The target is an immunity 53 family protein from Streptomyces.

Target sequence: MISNLKVLQQWYTAACDGDWEHSYGIRIETTDNPGWILSVDLARTTLCGRTCETEDQSADGSWISVKSDGIEFVAACDAGSLDRAIGCFNEFAASEPE

Starting nanobody, numbered sequentially along the chain: QGQLVESGGGLVQPGGSLRLSCADAGDTSRTVFMAWYRQAPGKERELVARIMRRGSIYYADFVKGRFTISRDNAKSTLYLQMNSLKPEDTAMYYCARGSLSEDGRSLDMYWGQGTRVTVSA

This is the structural model for those sequences.
Amino acid sequence: MISNLKVLQQWYTAACDGDWEHSYGIRIETTDNPGWILSVDLARTTLCGRTCETEDQSADGSWISVKSDGIEFVAACDAGSLDRAIGCFNEFAASEPE
Amino acid sequence: QGQLVESGGGLVQPGGSLRLSCADAGDTSRTVFMAWYRQAPGKERELVARIMRRGSIYYADFVKGRFTISRDNAKSTLYLQMNSLKPEDTAMYYCARGSLSEDGRSLDMYWGQGTRVTVSA
């Protein structure tokens, strides 16, 4: 089974066309809540225009909030959920458009 | 800019009830969650309950069904209904909102000044 990090790297590699990566990219940042924000630029990728909005909280208090406006994918989450946030992007990217 | 004002605290006997309110005059368009925290003297601030933007709710284990978080989006008000209060619930109770910054690169926490709850015979 391929790790979420490896799948994200594969997506990034496919998005790089010699031009996109000079203006766009992926960002992972810590928050002081504490937690993480994963951001992925969707402009000029095959995901441009694809939207989503989901959230979840687990019984142990972990949480994640995911939104795409079609131009940027953003996942915010608690400190223990970075891998899950990457998984959310990977699932979003693998979804078939209707 | 994000003024949260709590009210409804006070002195009650064990077994009593209080309803806390939190008026949020700030821009809530980027809200990820709202929450109640509490801090007893000499202790660290702890999460009581969190409600996510789309309505998912988490309660800390010590709540054990005694408290209910809710919100009224039309009035921009967060509530905490506290029933079956115990002396160990004595604390300052703070309302909080977690919002994404405009550039989406940080989660900014906005806090009220707190409302005191004292539970004693």

Every structure and every effect on binding described here is computed, not measured in an experiment.

## Variant 1: M52F

Does M52F strengthen or weaken the complex? It is predicted to weaken it.

In the binder's CDR2, M52 lies against target E55, Q57 and W63. Phenylalanine keeps these neighbours and adds S65, but binder V32 loses target W63, binder F33 loses target N33, and binder R53 loses its backbone hydrogen bond to target E55. The rigid ring may fit less easily than flexible methionine. The starting design remains the parent, the best design so far.

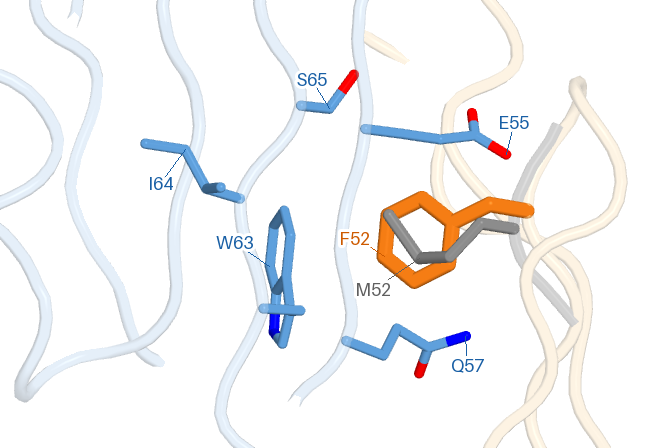
M52F, with the old side chain in gray, the new one in orange, and target E55, Q57, W63 and S65 in blue. Throughout, dashed lines are the polar contacts of just the one model drawn; only those that persist from model to model count as bonds in the text.

## Variant 2: R105S/L107I

Does R105S/L107I raise, lower or preserve binding? It lowers predicted binding sharply.

In CDR3, R105 rests against target R27 and forms a salt bridge with target E29, which the short, neutral serine only grazes. Isoleucine at 107 keeps leucine's contacts with target N33 and W63 but loses T31. The missing salt bridge is a plausible cause, though the substitutions cannot be judged separately. Neither is kept.

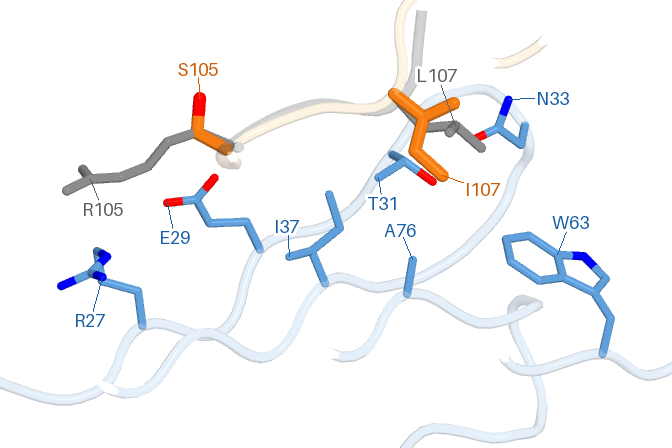
R105S/L107I beside target R27, E29, T31, N33 and W63.

## Variant 3: L107K

Does the nanobody bind better with L107K? No, it is predicted to bind far worse.

L107 in CDR3 sits among target T31, N33 and W63, none of which offers a negative charge to balance lysine. That mismatch may be the cause, but the variant cannot be placed reliably on the target, so its contacts are unknown. Leucine stays.

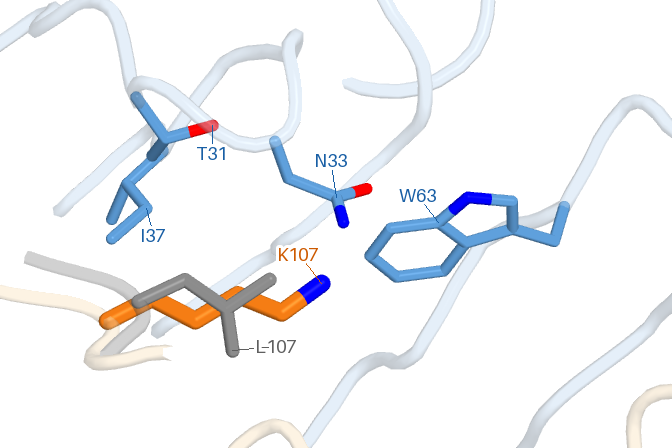
L107K laid onto the parent's pose, with target T31, N33, I37 and W63.

## Variant 4: R53S/G98L

What is R53S/G98L likely to do to binding? It is expected to enhance it.

Serine at CDR2 position 53 gives up a salt bridge with target E53 but retains the backbone hydrogen bond to target E55. In CDR3, G98 has no lasting contact, whereas leucine reaches target N33 and W63. Binder L107 trades those same residues for target I37 and A76, and binder F33 leaves target N33. Added nonpolar contact with the tryptophan may explain the gain, though neither substitution is tested alone. This variant becomes the parent.

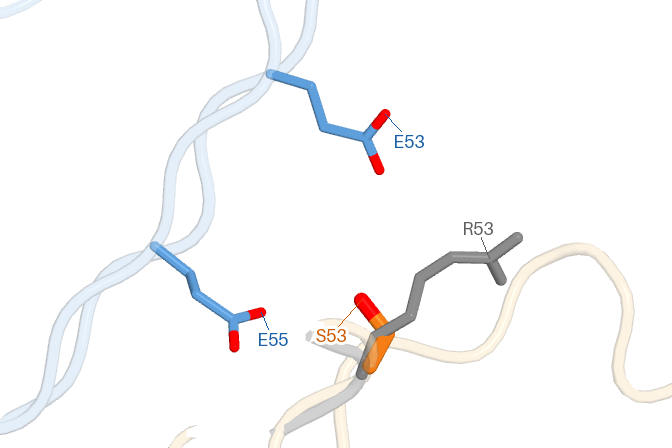
R53S beside target E53 and E55.

## Variant 5: S106G

Would the S106G variant lose grip on the target? Yes, its modelled grip would loosen.

S106 in CDR3 only brushes target I37, and glycine is similarly marginal near target T31 and I37. These contacts do not explain the loss, although glycine might make the loop too flexible. The parent is unchanged.

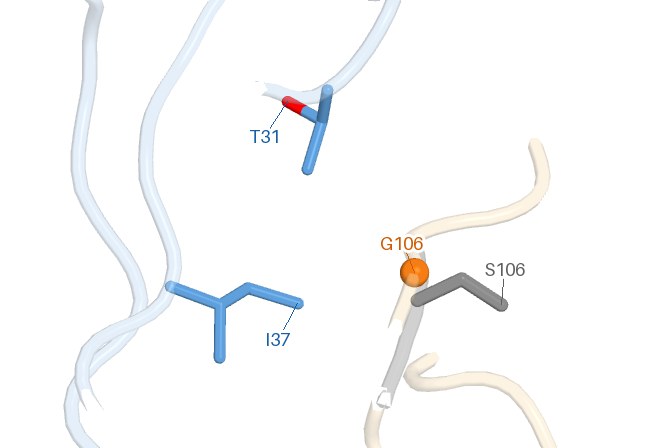
S106G near target T31 and I37.

## Variant 6: G104N/S106T

Does G104N/S106T strengthen or weaken the complex? It strengthens the modelled complex.

G104 in CDR3 hardly reaches target I37 and S39. Asparagine supplies an amide side chain, hydrogen bonds to target E72 and lies against target V74. Threonine at 106, like serine, just skims target I37, while binder S53 gains a hydrogen bond to target E55. The contacts point toward N104, but the gain belongs to the pair, and both are carried forward.

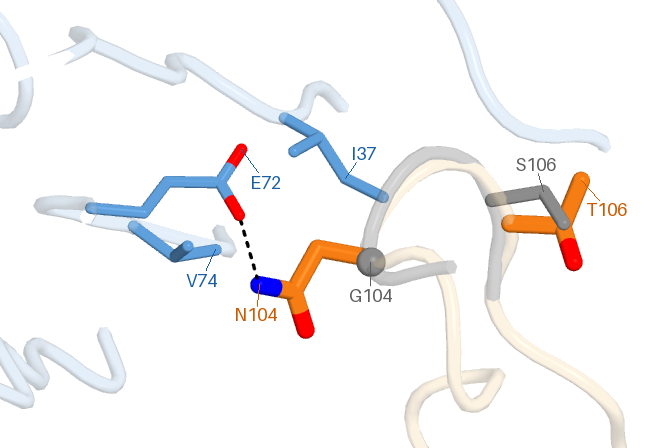
G104N/S106T with target I37, E72 and V74.

## Variant 7: M109L

Is binding raised, lowered or preserved by M109L? Predicted binding is preserved.

In this parent, CDR3 residue M109 has no persistent contact with the target, and leucine only grazes target N33. Binder S53 loses its added hydrogen bond to target E55 at no evident cost. This peripheral position seems to accept either nonpolar side chain, and methionine stays.

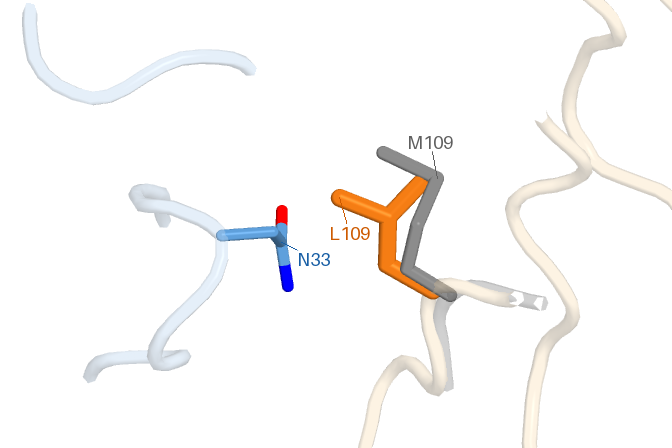
M109L near target N33.

## Variant 8: S56L/L98Y

Does the nanobody bind better with S56L/L98Y? No, its computed binding is worse.

Leucine at CDR2 position 56 keeps the backbone hydrogen bonds to target E55 and Q57 and reaches target D56, but it lacks the hydroxyl that bonds to Q57. Tyrosine at CDR3 position 98 still meets target N33 and W63 and adds a hydrogen bond to target T31. The lost serine bond or the extra bulk at either site may outweigh these additions. Both substitutions are dropped.

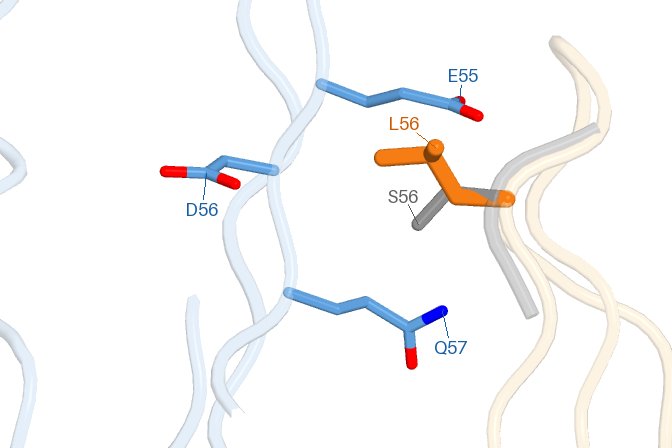
S56L alongside target E55, D56 and Q57.

## Variant 9: S53R/N104G

What is S53R/N104G likely to do to binding? It is expected to diminish it greatly.

Both positions return to their starting residues. Arginine in CDR2 recovers the salt bridge with target E53, though serine's extra hydrogen bond to target E55 goes. Glycine in CDR3 gives up target E72 and V74. The salt bridge apparently cannot make up for these losses, so the parent keeps S53 and N104.

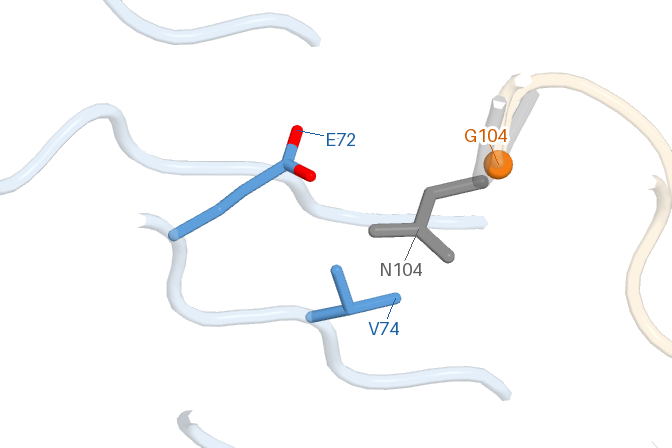
N104G with target E72 and V74.

## Variant 10: S53N/L107S

If the S53N/L107S variant were made, would it lose grip? No, its predicted grip stays about the same.

Asparagine at CDR2 position 53 keeps only the backbone hydrogen bond to target E55. In CDR3, serine replaces leucine's contacts with target T31, N33, I37 and A76 with a hydrogen bond to N33, and binder N104 sits less snugly against target E72. The polar contact may offset the lost packing, suggesting that 107 need not be hydrophobic here. The parent is retained.

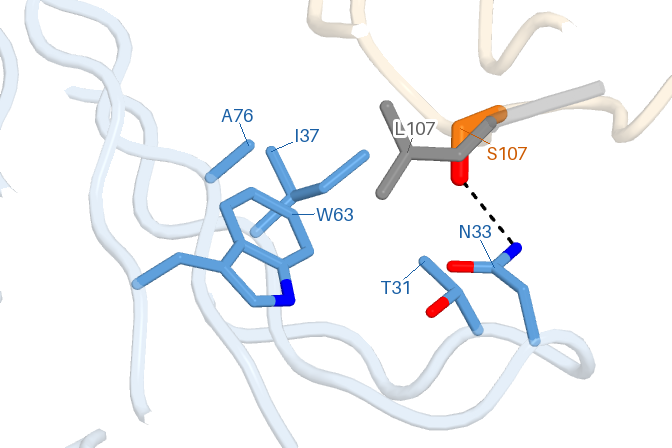
L107S among target T31, N33, I37, W63 and A76.

## Variant 11: F33L/R105H

Does F33L/R105H strengthen or weaken the complex? It is predicted to weaken it severely.

In CDR1, F33 leans on target W63, a contact that leucine does not sustain. In CDR3, the shorter, mostly neutral histidine loses arginine's salt bridge with target E29. The binder adopts a different pose, in which H105 hydrogen bonds to target N33 and touches target W63. Either loss could unsettle the original arrangement, and neither substitution is kept.

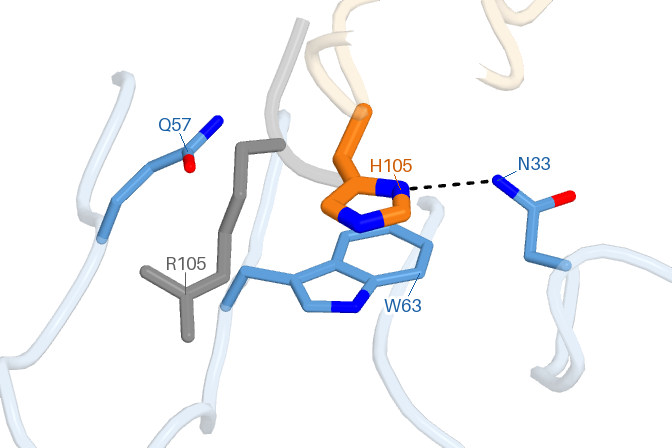
R105H with target N33, Q57 and W63, the parent laid onto the variant's pose.

## Variant 12: R50K/Y58F

Does R50K/Y58F raise, lower or preserve binding? It lowers computed binding by a wide margin.

In CDR2, R50 hydrogen bonds to target Q57 and the backbone of target G61 while lying against target W63. Binder Y58 covers target D60 and G61. The variant sits differently, with K50 barely reaching target S39 and F58 against target R27. Although both substitutions look conservative, arginine's branched head, tyrosine's hydroxyl or both may help set the pose. The parent stands.

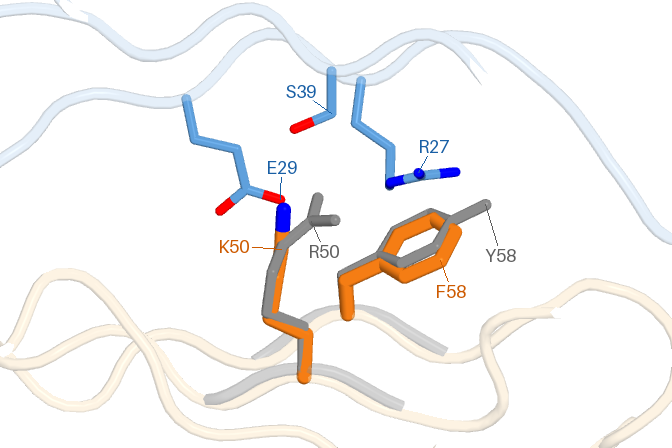
R50K/Y58F with target R27, E29 and S39, the parent overlaid on the variant's pose.

## Variant 13: R50Q

Does the nanobody bind better with R50Q? No, it is predicted to bind worse.

Glutamine still hydrogen bonds to target Q57 but reaches neither the backbone of target G61 nor target W63. Nearby, binder Y58 moves from target D60 to A59. Arginine's length and multiple hydrogen bond donors probably let it span this patch, so R50 stays.

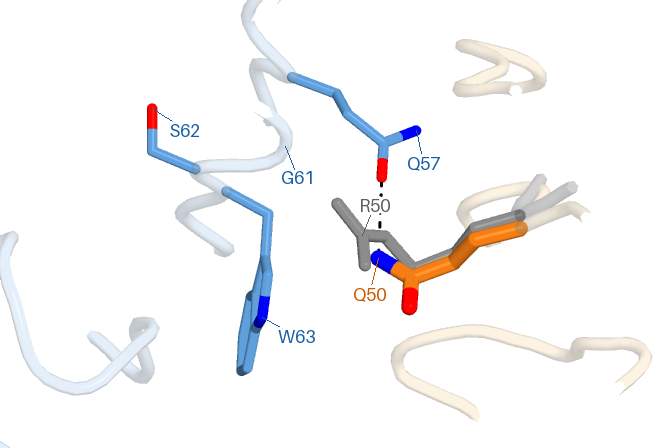
R50Q beside target Q57, G61, S62 and W63.

## Variant 14: R54L

What is R54L likely to do to binding? The prediction is that it enhances it.

R54 in CDR2 forms a salt bridge with target E53. Leucine gives that up, but still rests on target E53 and E55, keeps the backbone hydrogen bond to E55 and adds contact with target T54. Binder S53 loses its extra bond to target E55. A close fit along this strand may be worth more than a charge pair that must compete with water. This variant becomes the parent.

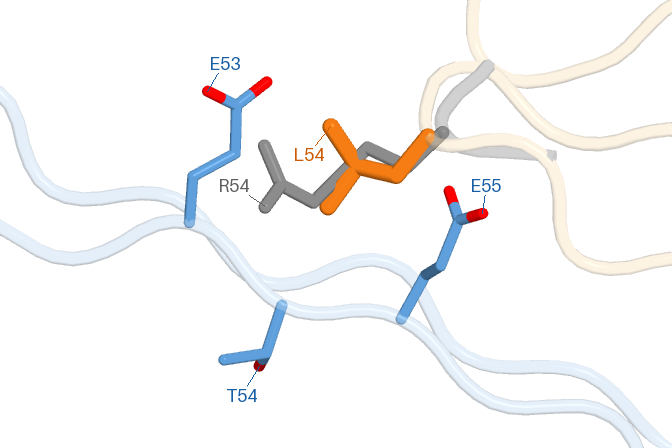
R54L against target E53, T54 and E55.

## Variant 15: S53G/G55P

Would the S53G/G55P variant lose grip on the target? Yes, its modelled grip would loosen greatly.

S53 and G55 in CDR2 both make backbone hydrogen bonds to target E55. In the variant's altered pose, G53 has no stable partner and P55 meets target S23. Proline lacks a backbone NH and restricts the turn, while glycine adds flexibility, so either could disrupt the pairing with the target strand. Neither is carried forward.

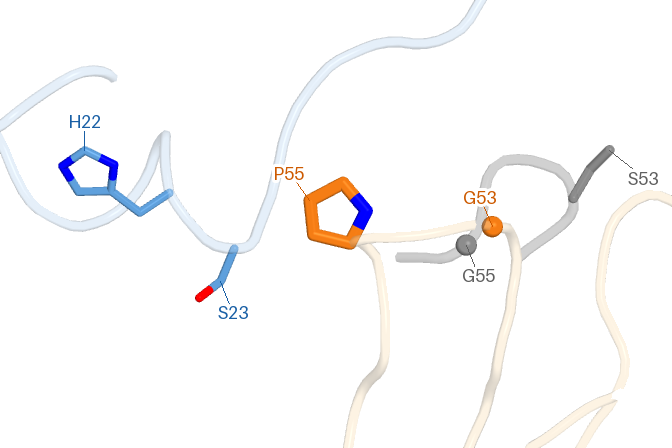
S53G/G55P with target H22 and S23, the parent laid onto the variant's pose.

## Variant 16: M52Q

Does M52Q strengthen or weaken the complex? It weakens the predicted complex considerably.

Binder M52 now nestles among target E55, Q57, W63 and S65. With glutamine, the pose shifts and the new residue hydrogen bonds to target E29 instead. Binder S56 loses a hydrogen bond to target Q57, and binder L100 leaves target V74. Taken with M52F, this suggests that the site favors a side chain both flexible and nonpolar. Methionine stays.

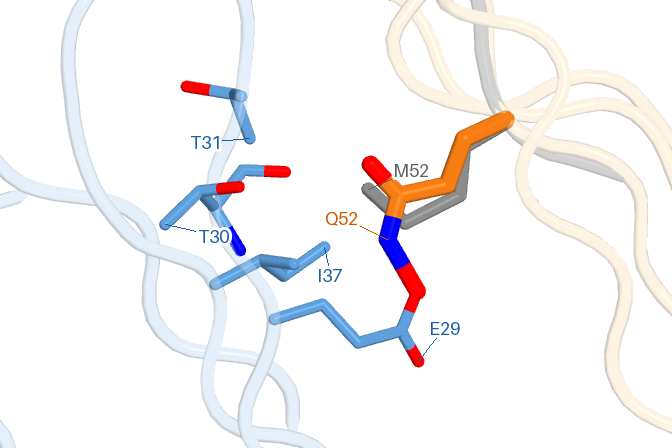
M52Q with target E29, T30, T31 and I37, the parent overlaid on the variant's pose.

## Variant 17: L54R/I57T

Is binding raised, lowered or preserved by L54R/I57T? Predicted binding is lowered.

Arginine returns to CDR2 position 54, losing target T54 without regaining the salt bridge. At binder position 57, either side chain only skims target Q57. Binder S53 recovers a hydrogen bond to target E55, but binder R50 loses its backbone bond to target Q57, and binder M52 and Y58 lose target S65 and Q57, respectively. The result agrees with the earlier preference for leucine, though I57T may contribute. The parent is unchanged.

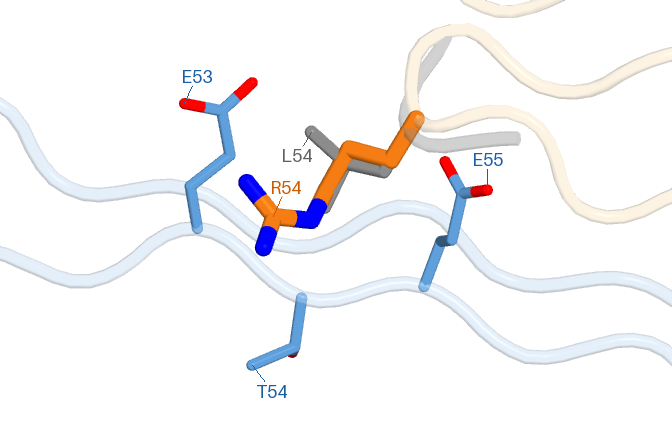
L54R beside target E53, T54 and E55.

## Variant 18: V32I

Does the nanobody bind better with V32I? No, computed binding is about the same.

V32 in CDR1 touches target W63. Isoleucine, one carbon larger, keeps that contact and extends to target S65. There seems to be room for the extra carbon but little reward for it, so valine stays.

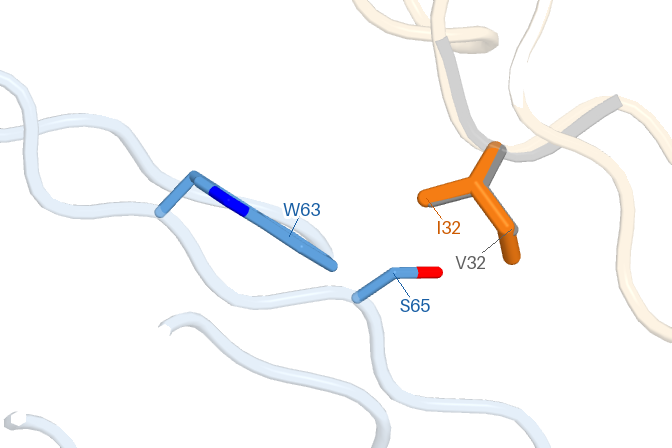
V32I next to target W63 and S65.

## Variant 19: M52F/L54T

What is M52F/L54T likely to do to binding? It is expected to diminish it sharply.

In CDR2, phenylalanine keeps target E55, Q57 and W63 but loses S65. Threonine hydrogen bonds to target E55 while giving up leucine's backbone bond there and its contacts with target E53 and T54. Backbone hydrogen bonds also vanish between binder R50 and target Q57, and from binder G55 and S56 to target E55. Together, the substitutions appear to pull the loop out of alignment with the strand, and neither is kept.

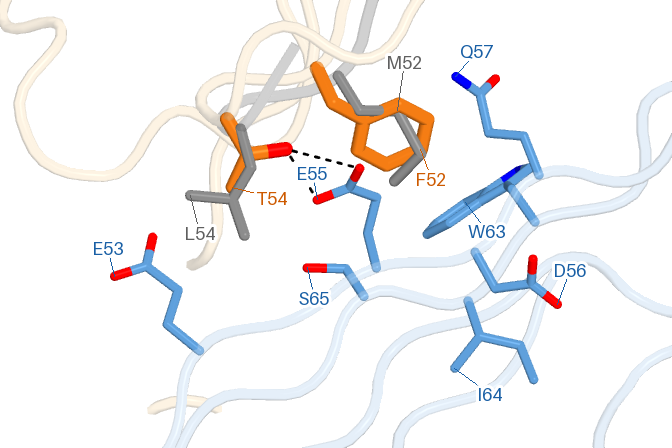
M52F/L54T with target E53, E55, Q57, W63 and S65.

## The final design

The best design is variant 14, which carries R53S/R54L/G98L/G104N/S106T. It is predicted to bind far better than the starting nanobody, and its interface is modelled with confidence.

Final sequence: QGQLVESGGGLVQPGGSLRLSCADAGDTSRTVFMAWYRQAPGKERELVARIMSLGSIYYADFVKGRFTISRDNAKSTLYLQMNSLKPEDTAMYYCARLSLSEDNRTLDMYWGQGTRVTVSA

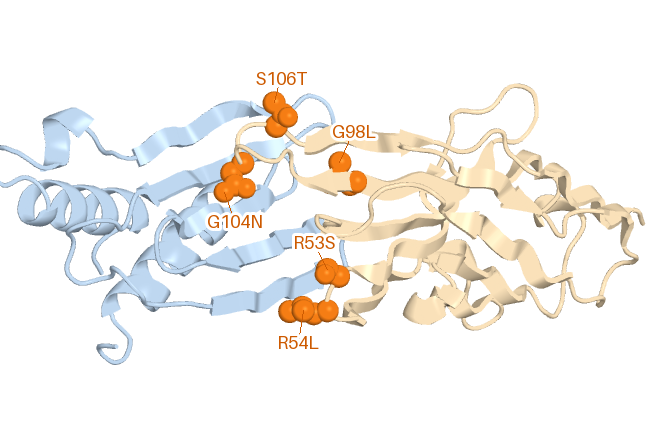
The whole final complex, with the target in pale blue, the binder in pale orange and the side chains that differ from the start as orange spheres.

## What this target wants

The predictions favor a CDR2 whose residues 53 to 56 make backbone hydrogen bonds to the target strand at E55 and Q57. They prefer arginine at binder position 50, flexible and nonpolar methionine at 52, and leucine at 54. Although this strand is acidic, salt bridges to target E53 appear dispensable.

Target W63 is surrounded by binder V32, F33, R50, M52 and L98. In CDR3, the favored design also places an amide at 104 against target E72 and V74, and arginine at 105 beside target E29. Support for L98, N104 and R105, as for F33, G55, S56 and Y58, comes from paired substitutions, so their individual worth is less certain.

Binder positions 32 and 109 tolerate similar nonpolar residues, and 107 accepts serine alongside S53N. The predictions disfavor phenylalanine or glutamine at 52, glutamine at 50, glycine at 106, lysine at 107, and changes that break the backbone pairing of CDR2 with the target.